# Building a Minibinder for a CBS Domain Protein, Substitution by Substitution

The target is a CBS domain-containing protein from bacteria.

Target sequence: MKVQDVIETNACFLHEEDTILHASKFMKEERIRNLPVVDQNKKLVGLITLREIIETMFHNPDQILVRSAMLKQEQVVSVTQDIDLTQAIKIMMENKFGCLPVIDTKGILIGIISEANLLKVLQKYASLPLKS

Starting minibinder: SERLRRIKERAERAAEEAIREARERGDEEAARQLRFAFQYLIDHAEDPEEFELTFERLAESARGAGASIRRAVERIRRALARQ

In silico complex, binder last:
């Protein structure tokens, strides 16, 4: 089973010029806790999690840009869609971020894998009739 | 849950008092920041343990903030601990 078999391709994302206040509202509205950050060409450049939101909360989050607070690409582990799912799960467990951006060979964001997404996939496969 | 709702109500009451105090001191920026931060806490926490963890992270973030923010955090911490 590959990452492409379980990827969520309608992933929400942020731009570098968004404010942290916008990011926090977007996370609440979409009920998500991790947002990839992309440039004008949709290339992955970073990640915002609840931790980055919280750490800026009392420092004027309406004036802090996402690019200033985000985990930069060097700090973000990403995968391609052809990676084995077991290997992707191992990477997620070791990094403790709760999600893994999925990019193509040009670095364009095509989706995410999240712990919540994986649990939904497991629930679906665990409920398949093995005996009927 | 009922426990989470009670924790949120207690935190909200303490936050409202802290916001009022900041405004009485003329610190409208702190009042606005406190409103945003504690509304964020109330809106995102889905269980009591998450609420407590998020509050402690907000409290840590407040150590670099102004006096009105630091006083507000201590007021809320005391209100939560009295249970």
């Amino acid at each position: 089973m590959k990452v492409q078999d379980v990827i969520e391709t309608n992933a929400c994302f942020l731009h570098e010029e968004d404010t942290i206040l916008h990011a926090s509202k977007f996370m609440k509205e979409e009920r998500i806790r991790n947002l990839p950050v992309v440039d004008q060409n949709k290339k992955l450049v970073g990640l915002i999690t609840l931790r980055e939101i919280i750490e800026t909360m009392f420092h004027n989050p309406d004036q802090i840009l996402v690019r200033s607070a985000m985990l930069k690409q060097e700090q973000v582990v990403s995968v391609t869609q052809d990676i084995d799912l077991t290997q992707a799960i191992k990477i997620m467990m070791e990094n403790k971020f709760g999600c893994l951006p999925v990019i193509d060979t040009k670095g364009i964001l095509i989706g995410i894998i999240s712990e919540a997404n994986l649990l939904k996939v497991l629930q679906k496969y665990a409920s398949l009739p093995l005996k009927s | 849950s009922e426990r989470l709702r009670r924790i949120k109500e207690r935190a909200e009451r303490a936050a409202e008092e802290a916001i009022r105090e900041a405004r009485e001191r003329g610190d409208e920026e702190a009042a606005r920041q406190l409103r945003f931060a504690f509304q964020y806490l109330i809106d995102h926490a889905e269980d009591p343990e998450e609420f407590e963890l998020t509050f402690e992270r907000l409290a840590e973030s407040a150590r670099g903030a102004g006096a009105s923010i630091r006083r507000a955090v201590e007021r809320i911490r005391r209100a939560l601990a009295r249970q």

Every structure and every effect on binding described here comes from a structure prediction model's scoring of the interface; nothing was measured in a lab.

## 1. Arg32Lys

Our calculations indicate that Arg32Lys is neutral toward complex formation with the target. Residue 32 sits on the binder's second helix. The starting design, which serves as the first baseline, has no confidently predicted placement on the target, and neither does this variant, so there are no contacts to compare. The exchange is also a mild one: lysine keeps arginine's positive charge and much of its length. The baseline keeps Arg32.

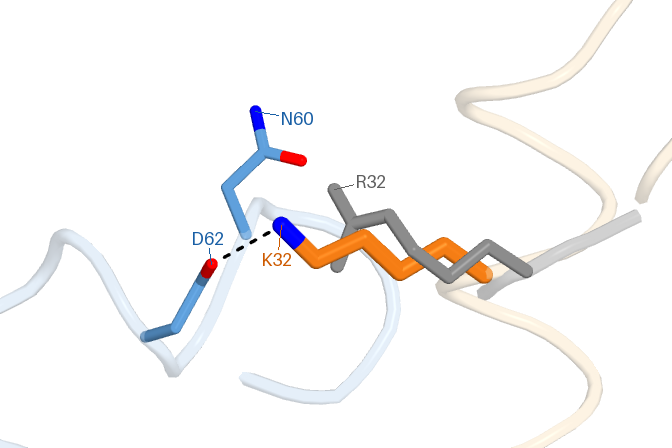
Close-up of Arg32Lys, with the old side chain in gray, the new one in orange, and target residues Asn60 and Asp62 in blue. These views use one predicted model apiece and draw its polar contacts as dashes; the discussion ignores those that don't recur across predictions.

## 2. Gln33Val + Ala62Trp

The Gln33Val + Ala62Trp change seems to hurt predicted binding. Position 33 is on the binder's helix 2 and position 62 on helix 3. The first substitution trades a polar side chain for a smaller, greasy one; the second puts the largest natural side chain where the smallest chiral one was. With no trustworthy pose before or after, the contacts cannot say which of the two is responsible, or why. Both are dropped.

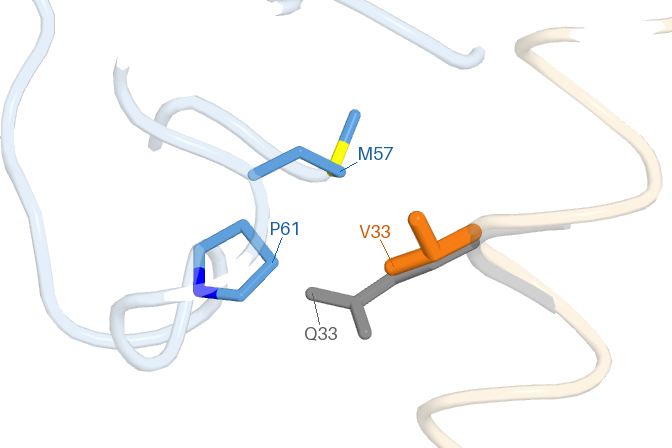
Close-up of Gln33Val near target residues Met57 and Pro61, with the old binder laid onto the new pose.

## 3. Glu46Met

With Glu46Met, the overall complex seems just as tightly bound, by prediction. Residue 46 lies in the loop between the binder's helices 2 and 3. The substitution removes a negative charge and leaves a flexible hydrophobic side chain. Such a swap could matter beside a charged partner, but the model still settles on no reliable placement, so the result teaches little about this position. Glu46 stays in the baseline.

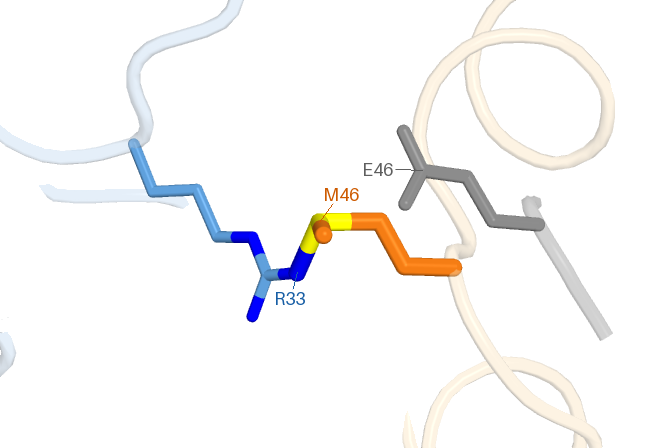
Close-up of Glu46Met, with target residue Arg33.

## 4. Tyr40Gln + His44Asp + Leu58Val

It seems that the Tyr40Gln + His44Asp + Leu58Val variant binds the target about as strongly as the baseline, as far as the model can tell. Positions 40 and 44 are on the binder's helix 2, and 58 is on helix 3. The design loses an aromatic ring, gains an acid and trims a hydrophobic side chain. Again there is no dependable pose on either side of the comparison, so the separate effects stay hidden. None of the three is carried forward.

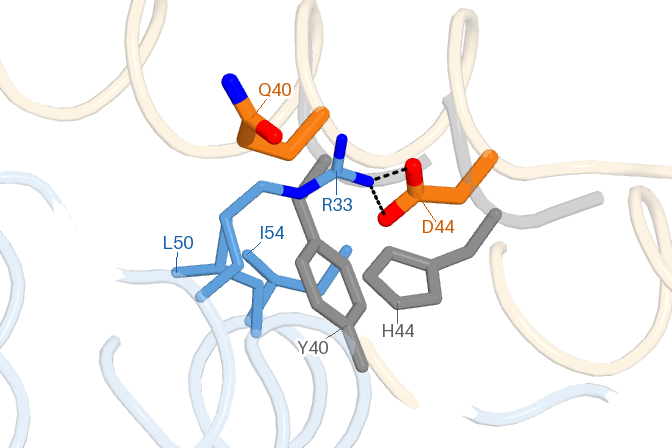
Close-up of Tyr40Gln and His44Asp near target residues Arg33, Leu50 and Ile54, with the old binder laid onto the new pose.

## 5. Tyr40Trp

Tyr40Trp is predicted to be favorable for binding to the target. It also gives the model its first confident placement. In that pose Trp40, on the binder's helix 2, lies against Leu50, Ile53, Ile54 and Met57 of the target, a hydrophobic patch formed by a helix and the start of the loop after it. A likely reason is that tryptophan offers a larger nonpolar surface than tyrosine to these greasy side chains. This substitution stands alone, so the gain belongs to it. Trp40 joins the baseline.

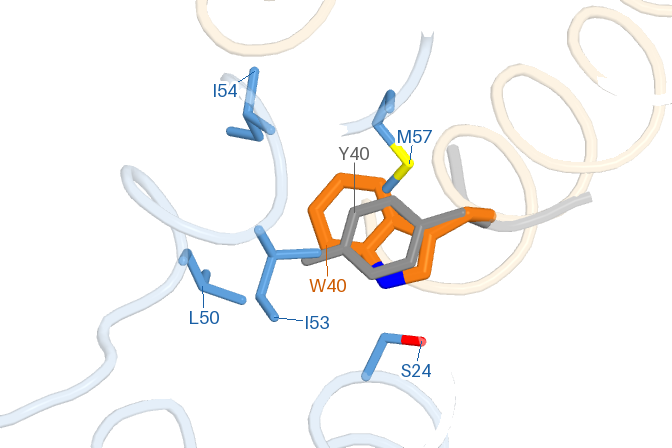
Close-up of Tyr40Trp, with target residues Ser24, Leu50, Ile53, Ile54 and Met57.

## 6. Glu29Arg + Arg32Thr + Ala62Phe

In the Glu29Arg + Arg32Thr + Ala62Phe variant, the predicted bond with the target is much weaker than in the baseline, and the confident pose is gone. Before the change, Glu29 on helix 2 only grazes the target's Asn60, and Arg32 makes no lasting contact. Ala62 on helix 3 is more involved, resting against the target's Phe58. The bulk of phenylalanine may be hard to fit there, but three substitutions arrive together and none can be singled out. All three are dropped.

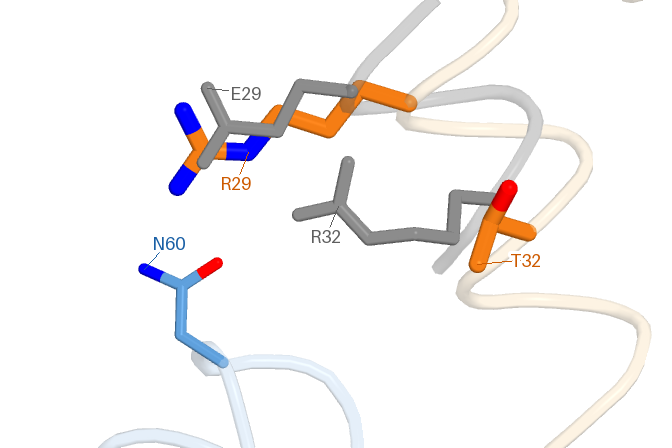
Close-up of Glu29Arg and Arg32Thr, with target residue Asn60.

## 7. Glu46Gln + Glu50Trp

Our calculations indicate that Glu46Gln + Glu50Trp is neutral toward complex formation with the target. Both positions face the target's Arg33. In the baseline, Glu50 on helix 3 forms a salt bridge with it, while Glu46 in the loop has only a marginal contact. Gln46 is just as marginal, and Trp50 replaces the salt bridge by stacking its bulk against Arg33. Contact with a broad aromatic side chain may make up for the lost charge pairing. The baseline keeps both glutamates.

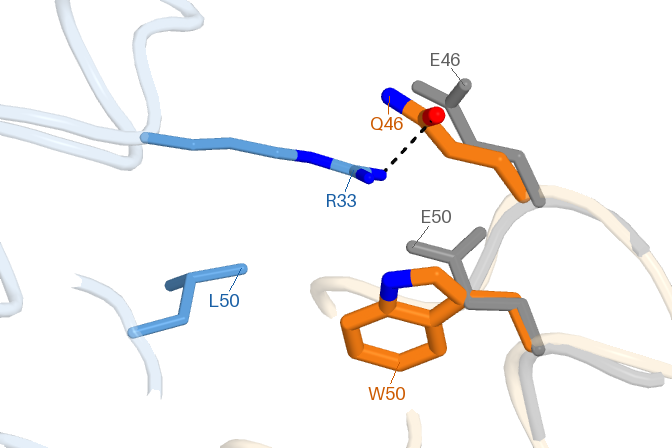
Close-up of Glu50Trp and Glu46Gln, with target residues Arg33 and Leu50.

## 8. Phe38Val + His44Met

The Phe38Val + His44Met change seems to help, with a large predicted gain. Both residues are on the binder's helix 2. Phe38 has little to lose, since it hardly meets the target's Phe58, and Val38 has no steady contact at all. His44 lies against the target's Lys28; Met44 keeps that contact, adds Arg33, and its backbone hydrogen-bonds to Arg33. Trp40 meanwhile gains contacts with Ser24 and Lys28, and its side chain hydrogen-bonds to Ser24's backbone. Methionine's flexible, nonpolar chain probably suits the long carbon chains of Lys28 and Arg33, though the pair was not tested apart. Both substitutions are kept.

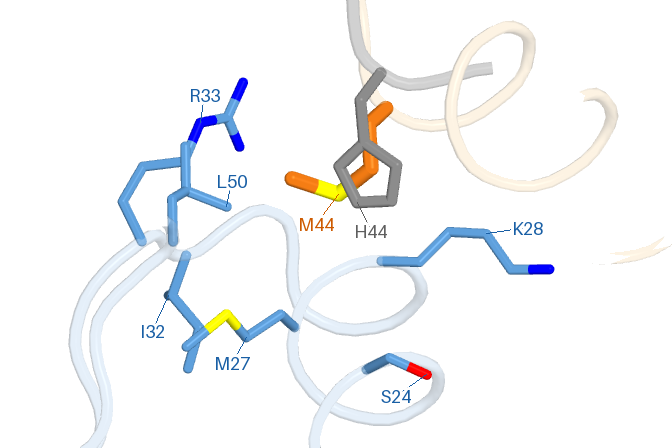
Close-up of His44Met, with target residues Ser24, Met27, Lys28, Ile32, Arg33 and Leu50.

## 9. Gln33Met + Phe36Tyr + Leu58Met

With Gln33Met + Phe36Tyr + Leu58Met, the overall complex seems more tightly bound, by prediction. On helix 2, Met33 gives up Gln33's hydrogen bond to the target's Asn60 and lies against Phe58 instead. Tyr36 stays against Leu21, Ser24 and Met57, loses Lys25, and gains a hydrogen bond to Ser24. On helix 3, Met58 still touches Ile54 and Phe58 but no longer Met57. Tyrosine's hydroxyl plausibly helps, since it adds a polar contact while keeping the ring, but the three changes cannot be separated here. All three enter the baseline.

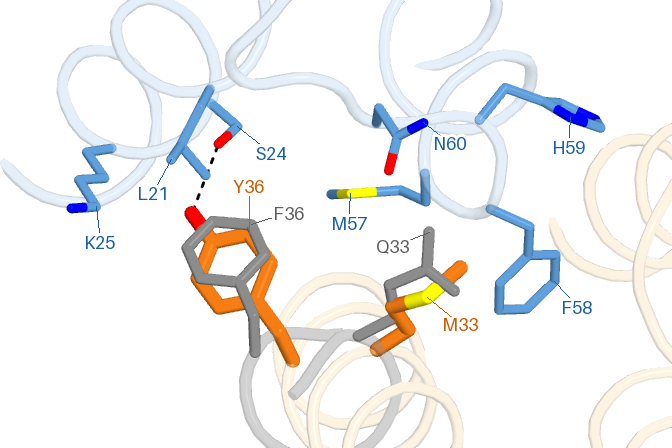
Close-up of Phe36Tyr and Gln33Met, with target residues Leu21, Ser24, Lys25, Met57, Phe58, His59 and Asn60.

## 10. Leu41Lys + Arg57Glu

It seems that the Leu41Lys + Arg57Glu variant binds the target less strongly than the baseline, according to the model. Leu41 on helix 2 has only a light contact with the target's Ile54, and Lys41 has no steady one. On helix 3, Arg57 pairs with the target's Glu55 while sitting uncomfortably near Arg51, a like charge. Glu57 reverses the arrangement, bridging to Arg51 and giving up Glu55. Since one salt bridge simply replaces another, charge alone does not explain the loss; placing a charged lysine near a greasy isoleucine may contribute. Both changes are dropped.

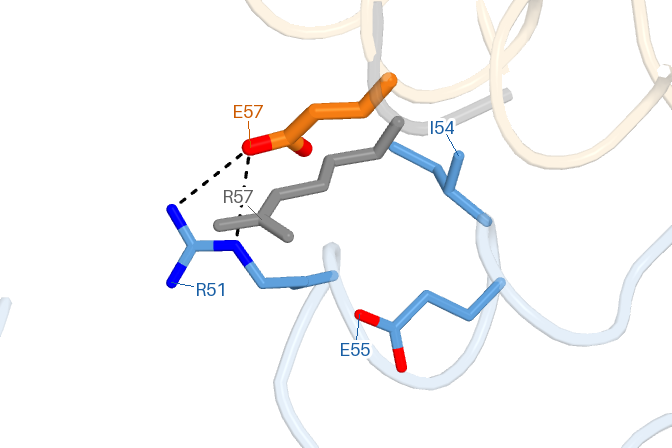
Close-up of Arg57Glu, with target residues Arg51, Ile54 and Glu55.

## 11. Tyr36Trp

Tyr36Trp is predicted to be strongly unfavorable for binding to the target. Tyr36 touches the target's Leu21, Ser24 and Met57 and hydrogen-bonds to Ser24. Trp36 keeps Leu21 and Met57 but loses Ser24 altogether, both the packing and the hydrogen bond. The likely lesson is that size and aromaticity are not enough here: the larger ring system cannot stand in for tyrosine's hydroxyl. As the only substitution, it carries the whole effect. The baseline keeps Tyr36.

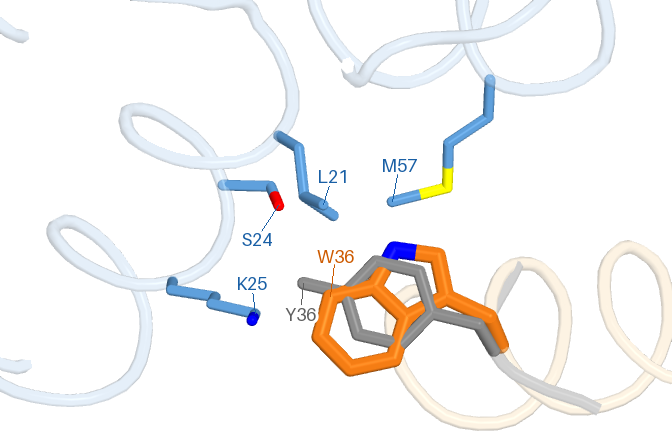
Close-up of Tyr36Trp, with target residues Leu21, Ser24, Lys25 and Met57.

## 12. Met33Gln + Phe55Ile

In the Met33Gln + Phe55Ile variant, the predicted bond with the target is about as strong as in the baseline. Met33 rests against the target's Phe58, whereas the side chain of Gln33 hydrogen-bonds to Phe58's backbone. Position 55, on helix 3, has no steady contact either way. Elsewhere, Trp40 loses Ile54 and Met57 while Leu41 picks them up. Polar and nonpolar contacts at position 33 may therefore be worth about the same. Neither change is adopted.

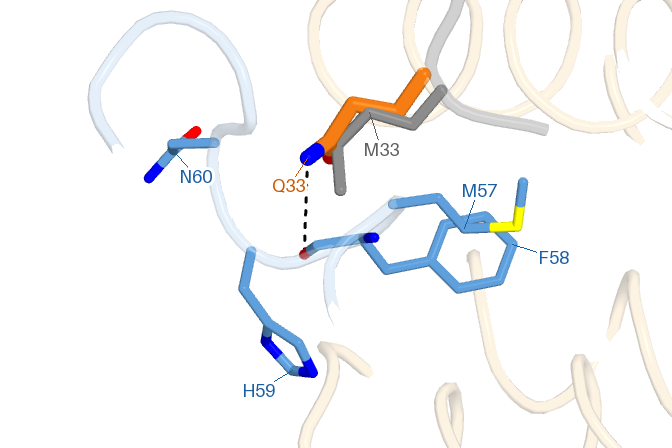
Close-up of Met33Gln, with target residues Met57, Phe58, His59 and Asn60.

## 13. Thr54Asn + Ser61Gln

Our calculations indicate that Thr54Asn + Ser61Gln favors complex formation with the target. Both positions are on the binder's helix 3. Asn54 touches the target's Ile54 just as Thr54 did. Gln61 stays against Glu55 but loses the backbone hydrogen bond that Ser61 made to His59. Those direct contacts do not explain a gain. Around them, Tyr36 now also reaches Pro61, and Leu41 packs against Ile54 and Met57, while a few other contacts disappear. Both substitutions are kept.

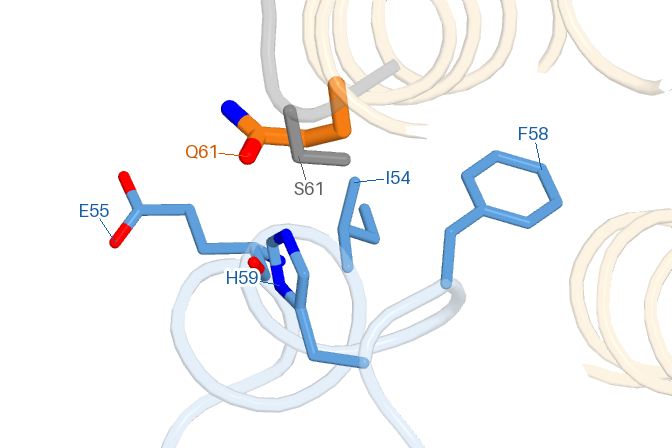
Close-up of Ser61Gln, with target residues Ile54, Glu55, Phe58 and His59.

## 14. Ile69Met + Val73Leu

The Ile69Met + Val73Leu change seems to hurt predicted binding. Both residues are on the binder's helix 4, near the target's Phe58. Met69 still packs against that ring, as Ile69 did, but Leu73 loses the slight contact Val73 had. Ala65 also comes away from Phe58, and Leu41 from Met57. All these side chains are hydrophobic, so the difference is probably one of shape and fit, with no way to divide the blame. The baseline keeps Ile69 and Val73.

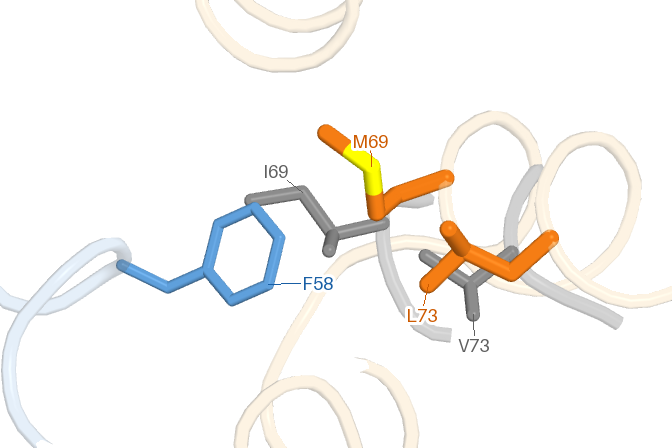
Close-up of Ile69Met and Val73Leu, with target residue Phe58.

## 15. Tyr36His + Glu50Asp + Met58Asn

With Tyr36His + Glu50Asp + Met58Asn, the overall complex seems far more loosely bound, by prediction, and the model no longer finds a confident pose. The baseline has much to lose at these sites: Tyr36 touches Leu21, Ser24, Met57 and Pro61 and hydrogen-bonds to Ser24, Glu50 bridges to Arg33, and Met58 covers Met57 and Phe58. Swapping methionine for polar asparagine probably suits that greasy surface poorly, but the three effects are tangled together. All are dropped.

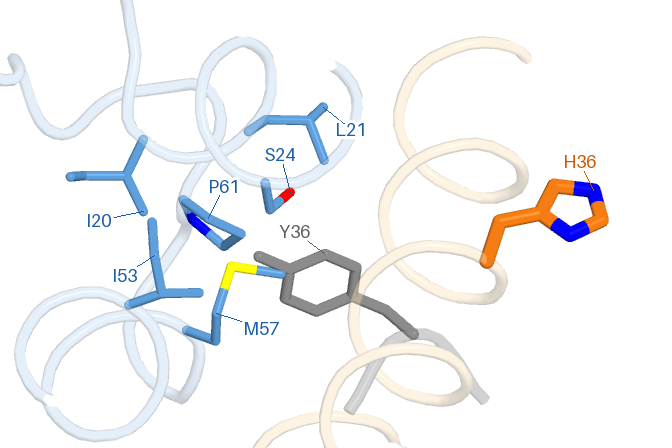
Close-up of Tyr36His, with target residues Ile20, Leu21, Ser24, Ile53, Met57 and Pro61.

## 16. Tyr36Thr + Glu50Val

It seems that the Tyr36Thr + Glu50Val variant binds the target far less strongly than the baseline, again by prediction. Thr36 retains only a faint touch on the target's Leu21, and Val50 has no steady contact where Glu50 had its salt bridge with Arg33. Threonine has a hydroxyl but no ring, and is probably too small to fill tyrosine's place. How much of the loss comes from position 50 is unclear. Neither substitution is kept.

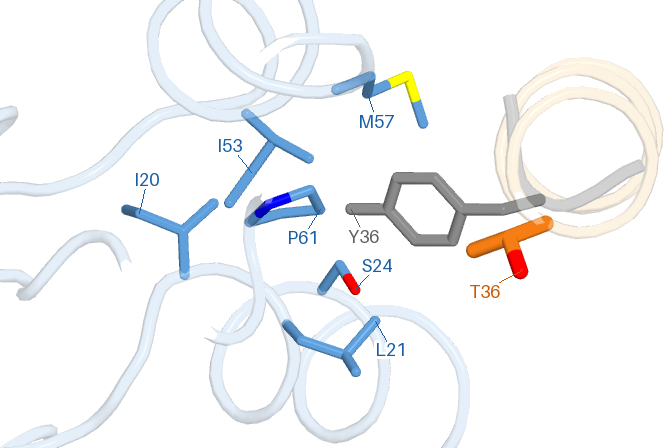
Close-up of Tyr36Thr, with target residues Ile20, Leu21, Ser24, Ile53, Met57 and Pro61.

## The best design

The best design overall is the one from section 13. It carries Gln33Met, Phe36Tyr, Phe38Val, Tyr40Trp, His44Met, Thr54Asn, Leu58Met and Ser61Gln, and is predicted to bind far better than the starting design.

Final sequence: SERLRRIKERAERAAEEAIREARERGDEEAARMLRYAVQWLIDMAEDPEEFELNFERMAEQARGAGASIRRAVERIRRALARQ

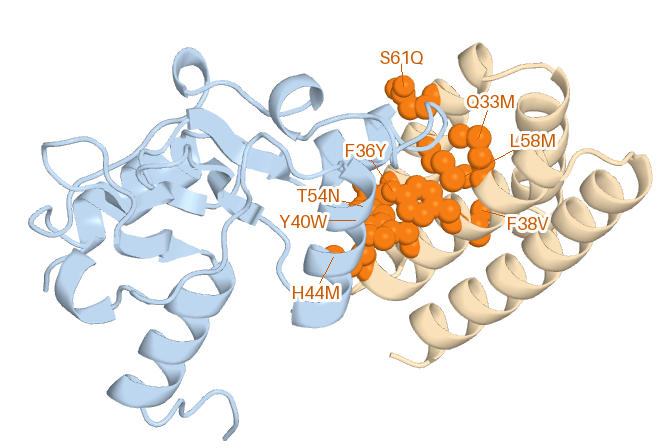
The whole final complex, with the target in pale blue, the binder in pale orange, and the side chains that differ from the start as orange spheres.

## What this target wants from a binder

The predictions favor a binder whose second helix lays aromatic and hydrophobic side chains over the target's greasy surface. Position 40 wants a tryptophan against Leu50, Ile53, Ile54 and Met57; this is the clearest single gain. Position 36 wants a tyrosine, with both ring and hydroxyl. Tryptophan alone does much worse there, and histidine and threonine appear only in combinations that fail badly.

Around the target's Phe58, the model favors modest hydrophobic side chains: methionine at 58, alanine at 62 and 65, isoleucine at 69. Large aromatics at 62 appear only in losing combinations, so bulk there looks risky, though unproven. Position 33 is more forgiving, accepting methionine or glutamine.

At the target's charged edge, methionine at 44 suits Lys28 and Arg33, while Asp43, never varied, pairs with Lys28. Glutamates at 46 and 50 both pair with Arg33 in the final pose. The one at 50 is not strictly required, since a tryptophan there, tested alongside Glu46Gln, held its ground in an earlier baseline. Leucine at 41 and arginine at 57 are best left alone, as changing them together cost predicted binding. The gain from asparagine at 54 and glutamine at 61 is worth keeping, but its cause remains open.